A phenylalanine juts from a helix of the target, a polymerase beta nucleotidyltransferase domain-containing protein, and the nanobody gathers its framework and CDR2 side chains around that ring.

Target sequence: MSKRDKEIIARCAKKYRVSSIYLFGSSLDKNVYNDIDLAVRGIKPEVFFKFYGELLRNLSKPVDLVDLSNKSLFNQIIEEQGVRIYG

Starting nanobody: EVQLVESGGGVVQPGGSLRLSCAASGSTISNSPLYWYRQAAGIERELIATINSYGQRIYVDSVKGRFTISRDNSENTMYLQMNSLRAEDTGLYYCAAFLRRGGERRMYWGQGTLVTVSS

Structure prediction before any mutation:
Amino acid sequence: MSKRDKEIIARCAKKYRVSSIYLFGSSLDKNVYNDIDLAVRGIKPEVFFKFYGELLRNLSKPVDLVDLSNKSLFNQIIEEQGVRIYG
Amino acid sequence: EVQLVESGGGVVQPGGSLRLSCAASGSTISNSPLYWYRQAAGIERELIATINSYGQRIYVDSVKGRFTISRDNSENTMYLQMNSLRAEDTGLYYCAAFLRRGGERRMYWGQGTLVTVSS
Repeated sequence: MSKRDKEIIARCAKKYRVSSIYLFGSSLDKNVYNDIDLAVRGIKPEVFFKFYGELLRNLSKPVDLVDLSNKSLFNQIIEEQGVRIYG
Repeated sequence: EVQLVESGGGVVQPGGSLRLSCAASGSTISNSPLYWYRQAAGIERELIATINSYGQRIYVDSVKGRFTISRDNSENTMYLQMNSLRAEDTGLYYCAAFLRRGGERRMYWGQGTLVTVSS
């Protein structure tokens, strides 16, 4: 992930008061994804789509965003195994 | 050729329902984030619903409980079920998805389908 994309993510996270962001990679080996897989914790629902929309407009690659506020085993795995890049 | 084509828009009275369809061709929607956007006159296009690659469905507050995004991978089609429609839901609705073409993923957009809610 580029330094510029990391800077954009950090700036947007601060703007929308996000608590933490994790990067996790695609596990689909047959298809090369040039996408940015992010998981976010501690974002207010009313600004979620403003945050996501700004990332989609400004990042250099497709963005897949997971909201960690929902309980699931998958979300627990992301927090345990992902790389925290903000917060 | 990769395309997204919306259908199902129309004129409906307040309290009515519509089901929008977005059929993908030339690439699969499996494991792709899917989006519905809405654009009212004079306003920027806004994201209103998404279903991510992992099945999480997220909605803007103004449509939550009334709209449902879904996908049918076997038909390569995504849907937006719209219930309890209101005048403020009037606008041009776009589907969007990250789809693979060759070795690259790109954002593809439908051309839009018009929804008019009026008495």

The structures and binding changes described here are computed predictions rather than experimental observations. Numbering runs sequentially along each chain, not by an antibody scheme.

That phenylalanine is target Phe49, met by nanobody Leu47, Thr50, Ile58 and Val60. Further along the helix, target Tyr52 and Leu56 lie against nanobody Tyr35. Alongside runs a target strand, Val63 to Asp67, to which CDR2 hydrogen-bonds, while CDR3 reaches target Pro62 and Asp35. The starting nanobody is the initial running best, and mutations are carried forward only when a design improves on the running best.

The first design mutates phenylalanine 98 to tryptophan and is predicted to bind worse. This CDR3 phenylalanine rests against target Leu56 and Pro62. The mutant cannot be placed with confidence, so I can only infer that an indole is too bulky for that space.

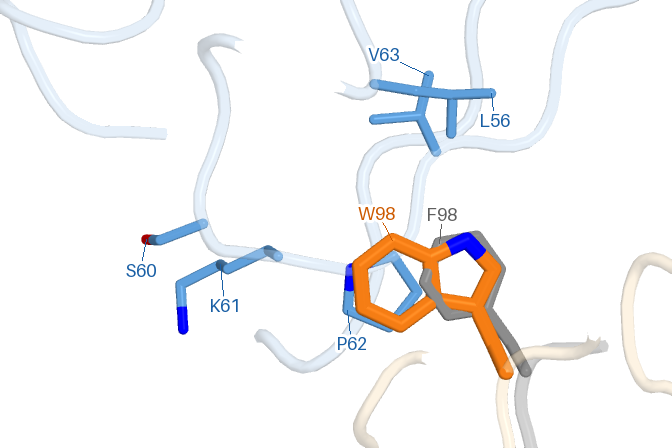
Phenylalanine 98 to tryptophan, with the old side chain gray, the new one orange, and target residues including Leu56 and Pro62 blue. Throughout, dashed lines are the polar contacts of just the one model drawn; the description keeps to bonds found in a majority of the models.

Tyrosine 59 to valine with glycine 103 to tyrosine scores above the start and becomes the running best. Position 59 in CDR2 only grazes target Phe49 with either side chain, and Tyr103 in CDR3 brushes target Asn34, where glycine had no lasting contact. Neither explains the gain. Nanobody Thr50 does now pack against target Tyr52, which suggests an indirect adjustment of the fit.

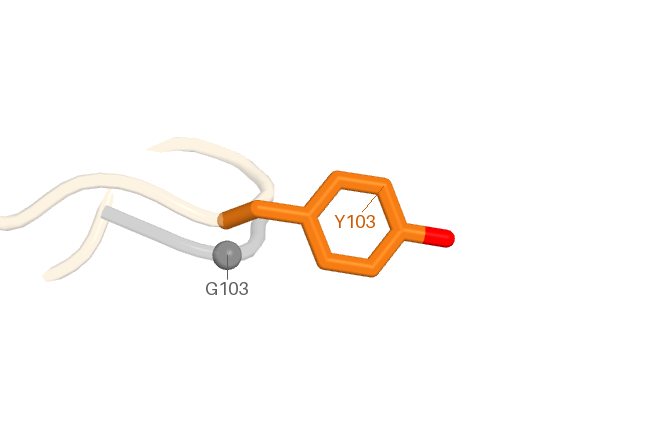
Glycine 103 to tyrosine, with no target residue near enough to draw.

With glutamine 56 to glutamate and isoleucine 58 to asparagine, predicted affinity is far lower. In CDR2, Gln56 lies against target Asp67 and hydrogen-bonds to its backbone, while Ile58 covers target Phe48 and Phe49. The new complex is uncertain, but either an acid beside an aspartate or a polar amide against aromatic rings could be responsible.

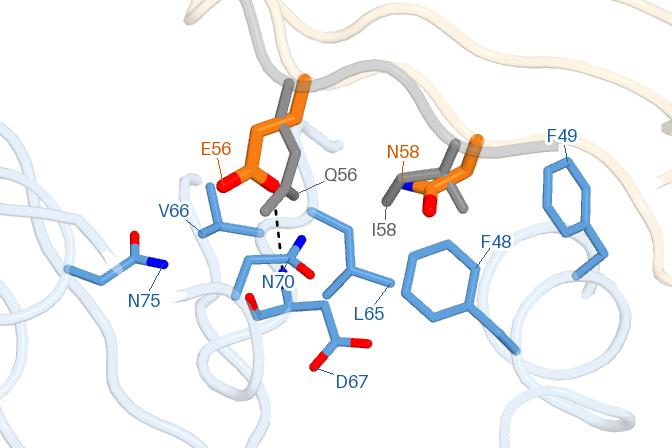
Glutamine 56 to glutamate and isoleucine 58 to asparagine, near target Phe48, Phe49 and Asp67.

Mutating tyrosine 35 to leucine and serine 53 to arginine gives a design expected to be a much weaker binder. Tyr35 in CDR1 packs against target Tyr52 and Leu56, and hydrogen-bonds to that tyrosine and the target Val63 backbone. Ser53 in CDR2 hydrogen-bonds to target Asp64 through both backbone and side chain. No reliable arrangement emerges for the mutant; leucine may cover the helix poorly, or arginine may not fit where serine does.

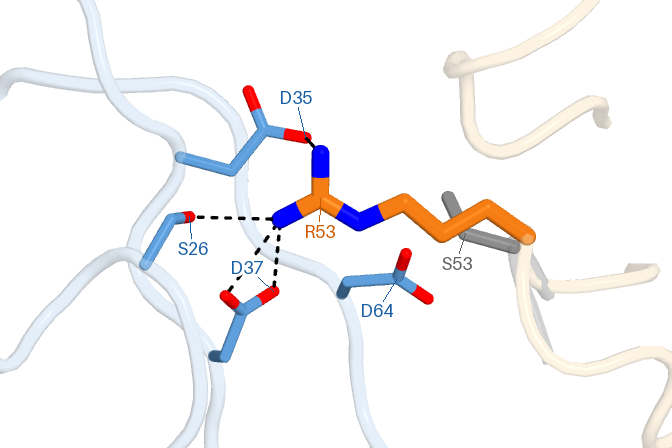
Serine 53 to arginine, among target Ser26, Asp35, Asp37 and Asp64.

Threonine 50 to proline plus arginine 100 to lysine scores far below the running best. Thr50 sits against target Phe49 and Tyr52, whereas Arg100 in CDR3 has no steady partner. I suspect the proline, which removes a backbone NH and could distort the base of CDR2, but the mutations are not separated and the mutant's contacts are unresolved.

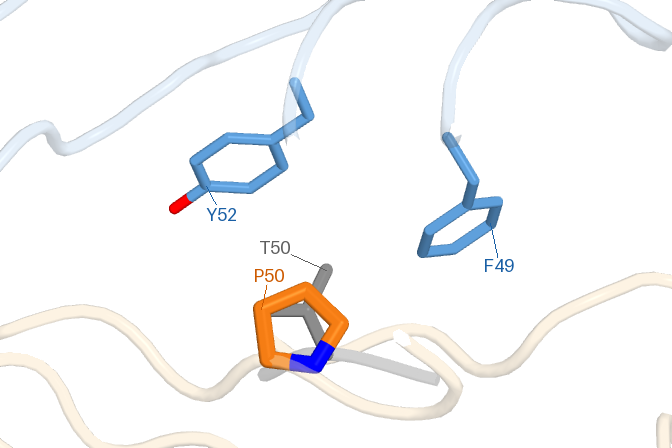
Threonine 50 to proline, beside target Phe49 and Tyr52.

Returning tyrosine 103 to glycine leaves predicted affinity about the same, so the running best keeps Tyr103. Only a glancing contact with target Asn34 disappears. Since this design differs from the start by Val59 alone, the valine appears to account for the earlier gain.

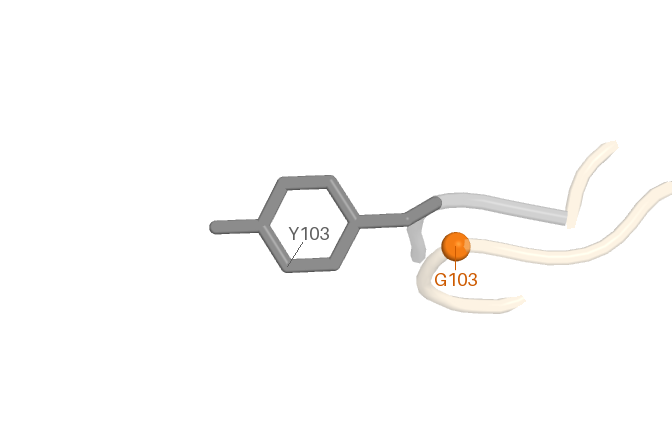
Tyrosine 103 to glycine, with no target residue within drawing range.

The design with tyrosine 54 to isoleucine and isoleucine 58 to leucine is inferior by the score. In the running best, Tyr54 of CDR2 lies among target Phe24, Asp64, Val66 and Phe74 and hydrogen-bonds to target Asp37. Isoleucine retains only Val66 and Phe74. Leu58 still covers target Phe48 and Phe49, so losing the tyrosine's reach and hydroxyl seems the likelier cause.

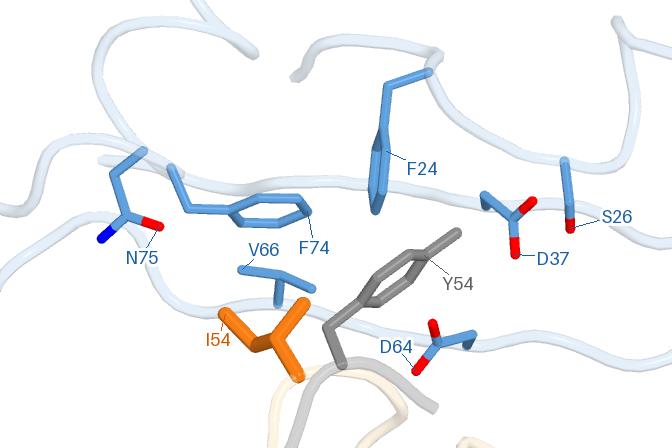
Tyrosine 54 to isoleucine, with target Phe24, Asp37, Asp64, Val66 and Phe74.

Valine 59 to threonine together with arginine 105 to alanine is predicted to bind worse. Position 59 remains at the fringe of target Phe49. In CDR3, Arg105 forms a salt bridge with target Asp35, whereas alanine merely skims target Asn34. The missing charge pair is a plausible reason, though position 59 seems able to matter without much contact and may contribute.

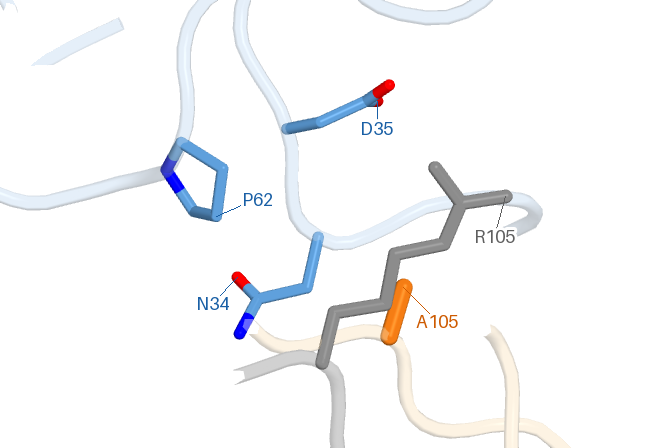
Arginine 105 to alanine, near target Asn34, Asp35 and Pro62.

Changing phenylalanine 98 to lysine makes predicted affinity much lower. The ring's packing against target Leu56 and Pro62 gives way to a complex too uncertain to interpret. Taken with the tryptophan result, this suggests that the patch wants a nonpolar group of about phenylalanine's size, and that nearby target aspartates do not compensate for putting a charge there.

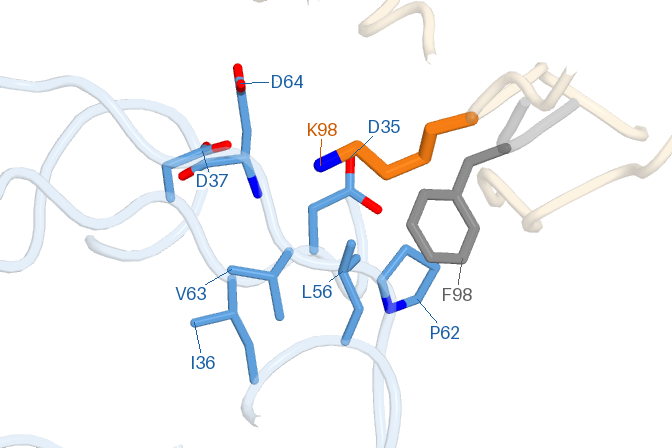
Phenylalanine 98 to lysine, with target Leu56, Pro62, Asp35, Asp37 and Asp64.

Tyrosine 35 to methionine, paired with serine 53 to arginine, scores far below the running best. At stake again are the ring against target Tyr52 and Leu56 and the serine's hydrogen bonds to target Asp64, and nothing dependable is modelled in their place. Both designs containing Arg53 also lose the aromatic ring at nanobody position 35, so the two effects cannot be told apart.

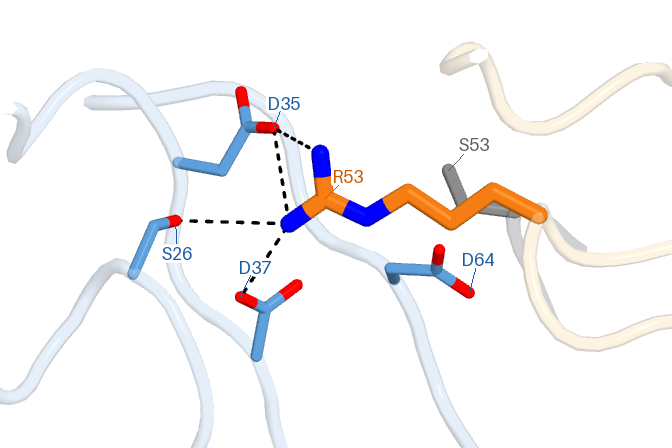
Serine 53 to arginine, shown with target Asp64, Asp37, Asp35 and Ser26.

With tyrosine 35 to phenylalanine, the nanobody is predicted to bind better, and this becomes the running best. The ring still packs against target Tyr52 and Leu56, while the hydrogen bonds to target Tyr52 and Val63 are gone. A buried hydroxyl has to give up its water, and these bonds may not have repaid that cost. The ring appears to be the useful part.

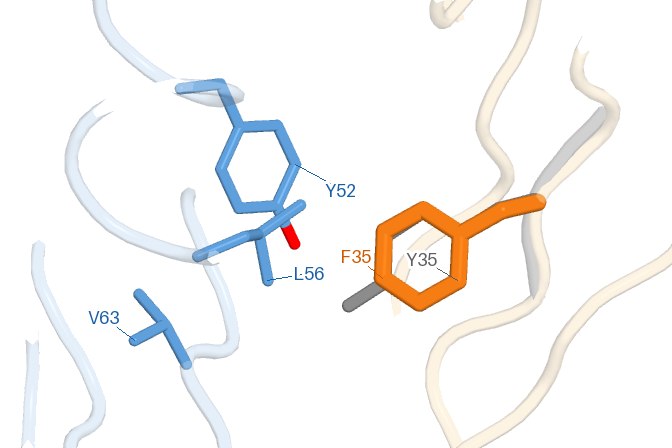
Tyrosine 35 to phenylalanine, beside target Tyr52, Leu56 and Val63.

Threonine 50 to alanine with glutamate 104 to methionine is far inferior by the score. Glu104 in CDR3 only brushes target Tyr33, while Thr50 fills space against target Phe49 and Tyr52. Alanine may leave a gap there, although without a trustworthy model of the mutant I cannot exclude an effect of the methionine.

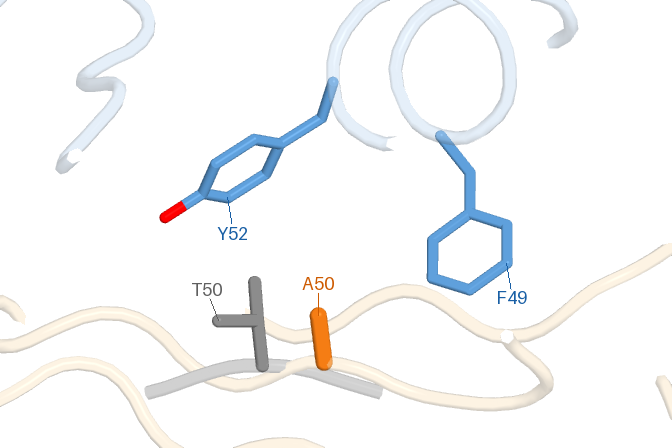
Threonine 50 to alanine, next to target Phe49 and Tyr52.

Combining threonine 50 to glutamate with arginine 100 to asparagine yields a much weaker expected binder. Nanobody Arg100 makes only marginal contact with target Tyr33. The mutant's placement is unclear, but in the existing geometry glutamate would push a carboxylate against target Phe49 and Tyr52, probably a costly place to bury a charge.

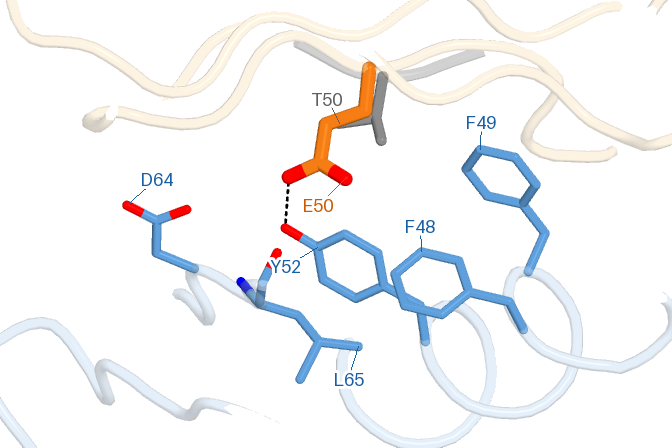
Threonine 50 to glutamate, among target Phe48, Phe49, Tyr52 and Asp64.

Proline 33 to glutamate and threonine 50 to isoleucine together lower predicted affinity sharply. Pro33 in CDR1 rests on target Asp64, so glutamate there could be repelled. Isoleucine suits target Phe49 and Tyr52 chemically, but it is larger than threonine and may crowd them. No well-defined complex is available to distinguish these possibilities.

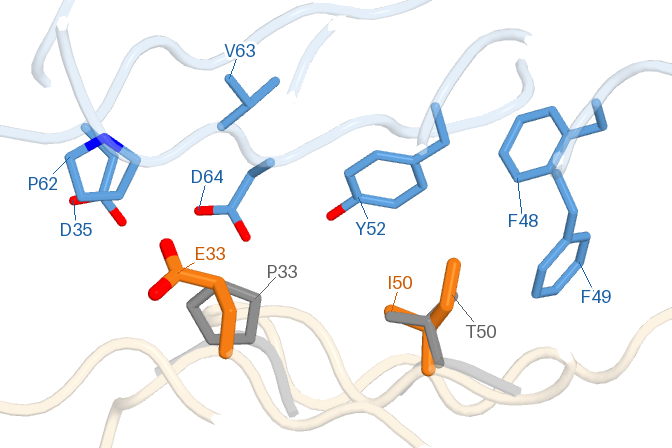
Proline 33 to glutamate and threonine 50 to isoleucine, with target Phe49, Tyr52, Pro62 and Asp64.

Asparagine 52 to serine with tyrosine 103 to glycine is superior by the score, and both enter the running best. Asn52 in CDR2 hydrogen-bonds to the backbone of target Leu65; serine only lightly touches target Asp64, Leu65 and Val66. Gly103 gives up the packing that Tyr103 has by now acquired against target Tyr33. Meanwhile, nanobody Tyr54 trades packing against target Val66 for target Asp37. The smaller serine may let CDR2 settle differently, and it is the likelier contributor because the glycine mutation was neutral before, albeit in a different background.

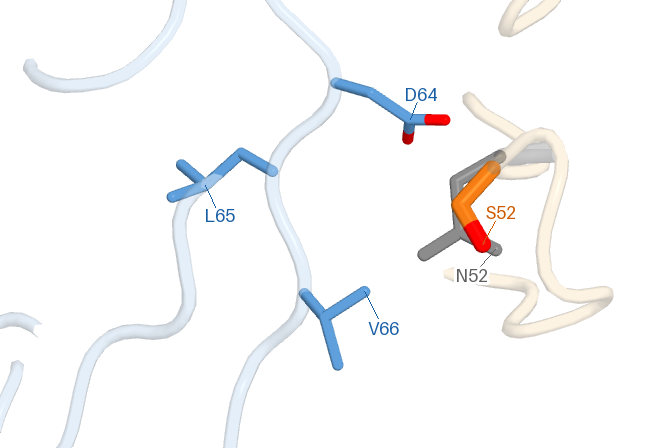
Asparagine 52 to serine, alongside target Asp64, Leu65 and Val66.

A design carrying threonine 50 to aspartate and serine 52 to threonine is predicted to bind far worse. Its contacts cannot be assigned reliably. Aspartate would bring charge up to target Phe49 and Tyr52, and the added methyl at nanobody position 52 could crowd the target strand around Leu65.

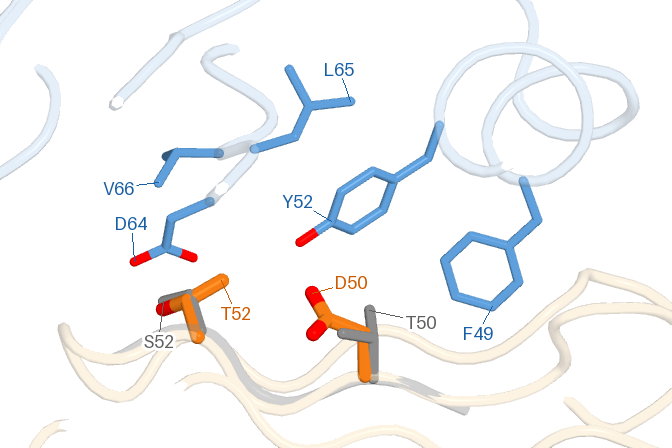
Threonine 50 to aspartate and serine 52 to threonine, near target Phe49, Tyr52 and Asp64 to Val66.

Serine 52 to glycine plus tyrosine 54 to phenylalanine scores far below the running best. Phenylalanine cannot make Tyr54's hydrogen bond to target Asp37, and glycine may loosen CDR2 where serine skirts the target strand. The mutant finds no convincing fit, so the case for this hydroxyl is suggestive only.

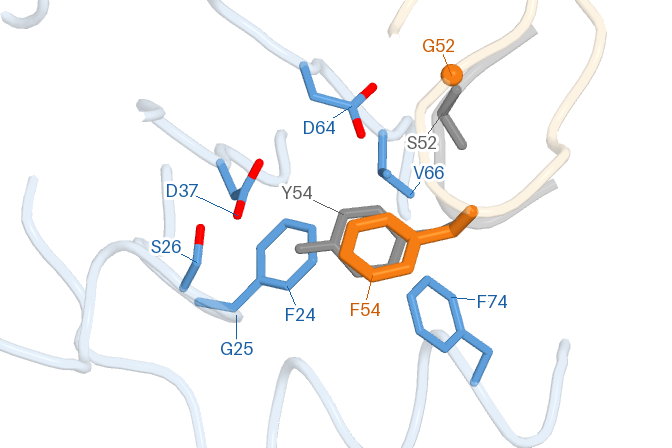
Tyrosine 54 to phenylalanine and serine 52 to glycine, with target Phe24, Asp37, Asp64 and Phe74.

Mutating phenylalanine 35 to glutamate is expected to give a much weaker binder. The ring that covers target Tyr52 and Leu56 is lost, and the bound arrangement becomes uncertain. A preference for nonpolar aromatic surface would explain this, and agrees with the tyrosine, leucine and methionine designs.

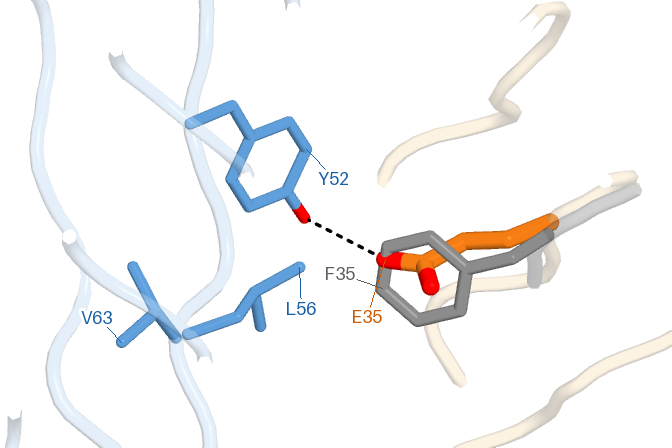
Phenylalanine 35 to glutamate, near target Tyr52, Leu56 and Val63.

The best design overall carries tyrosine 35 to phenylalanine, asparagine 52 to serine and tyrosine 59 to valine, with position 103 back at glycine. It is predicted to bind far better than the start, and its interface is modelled with confidence.

Final nanobody: EVQLVESGGGVVQPGGSLRLSCAASGSTISNSPLFWYRQAAGIERELIATISSYGQRIVVDSVKGRFTISRDNSENTMYLQMNSLRAEDTGLYYCAAFLRRGGERRMYWGQGTLVTVSS

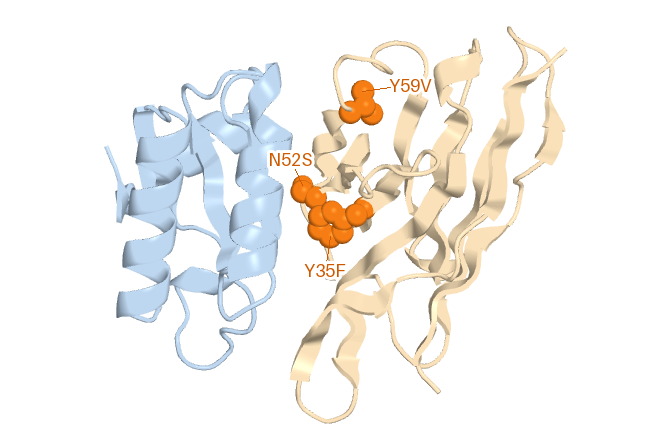
The whole final complex, with the target pale blue, the nanobody pale orange, and its Phe35, Ser52 and Val59 side chains as orange spheres.

Against this target, the predictions favor a closely fitted, largely nonpolar surface over the helix. Nanobody Leu47, Thr50, Ile58 and Val60 surround target Phe49, while nanobody Phe35, Phe98 and Met107 converge on target Leu56. Single mutations support phenylalanine at both 35 and 98. Every design replacing Thr50 fares much worse, though each carries another mutation too.

Along the target strand and its acidic surroundings, they favor proline at nanobody position 33, small serines at 52 and 53, and well-placed polar partners: Ser53 for target Asp64, Tyr54 for target Asp37, Gln56 for the target Asp67 backbone and Arg105 for target Asp35. Valine is preferred at 59, for reasons its direct contacts do not reveal.

The predictions argue against charge at 35 or 98 and a larger ring at 98. Less directly, they disfavor charge or a change of size at 50, a polar residue at 58, a long side chain at 53, loss of the tyrosine at 54, and acids facing target Asp64 or Asp67. They also favor good fit over keeping every hydrogen bond, since the best design does without those originally made at 35 and 52.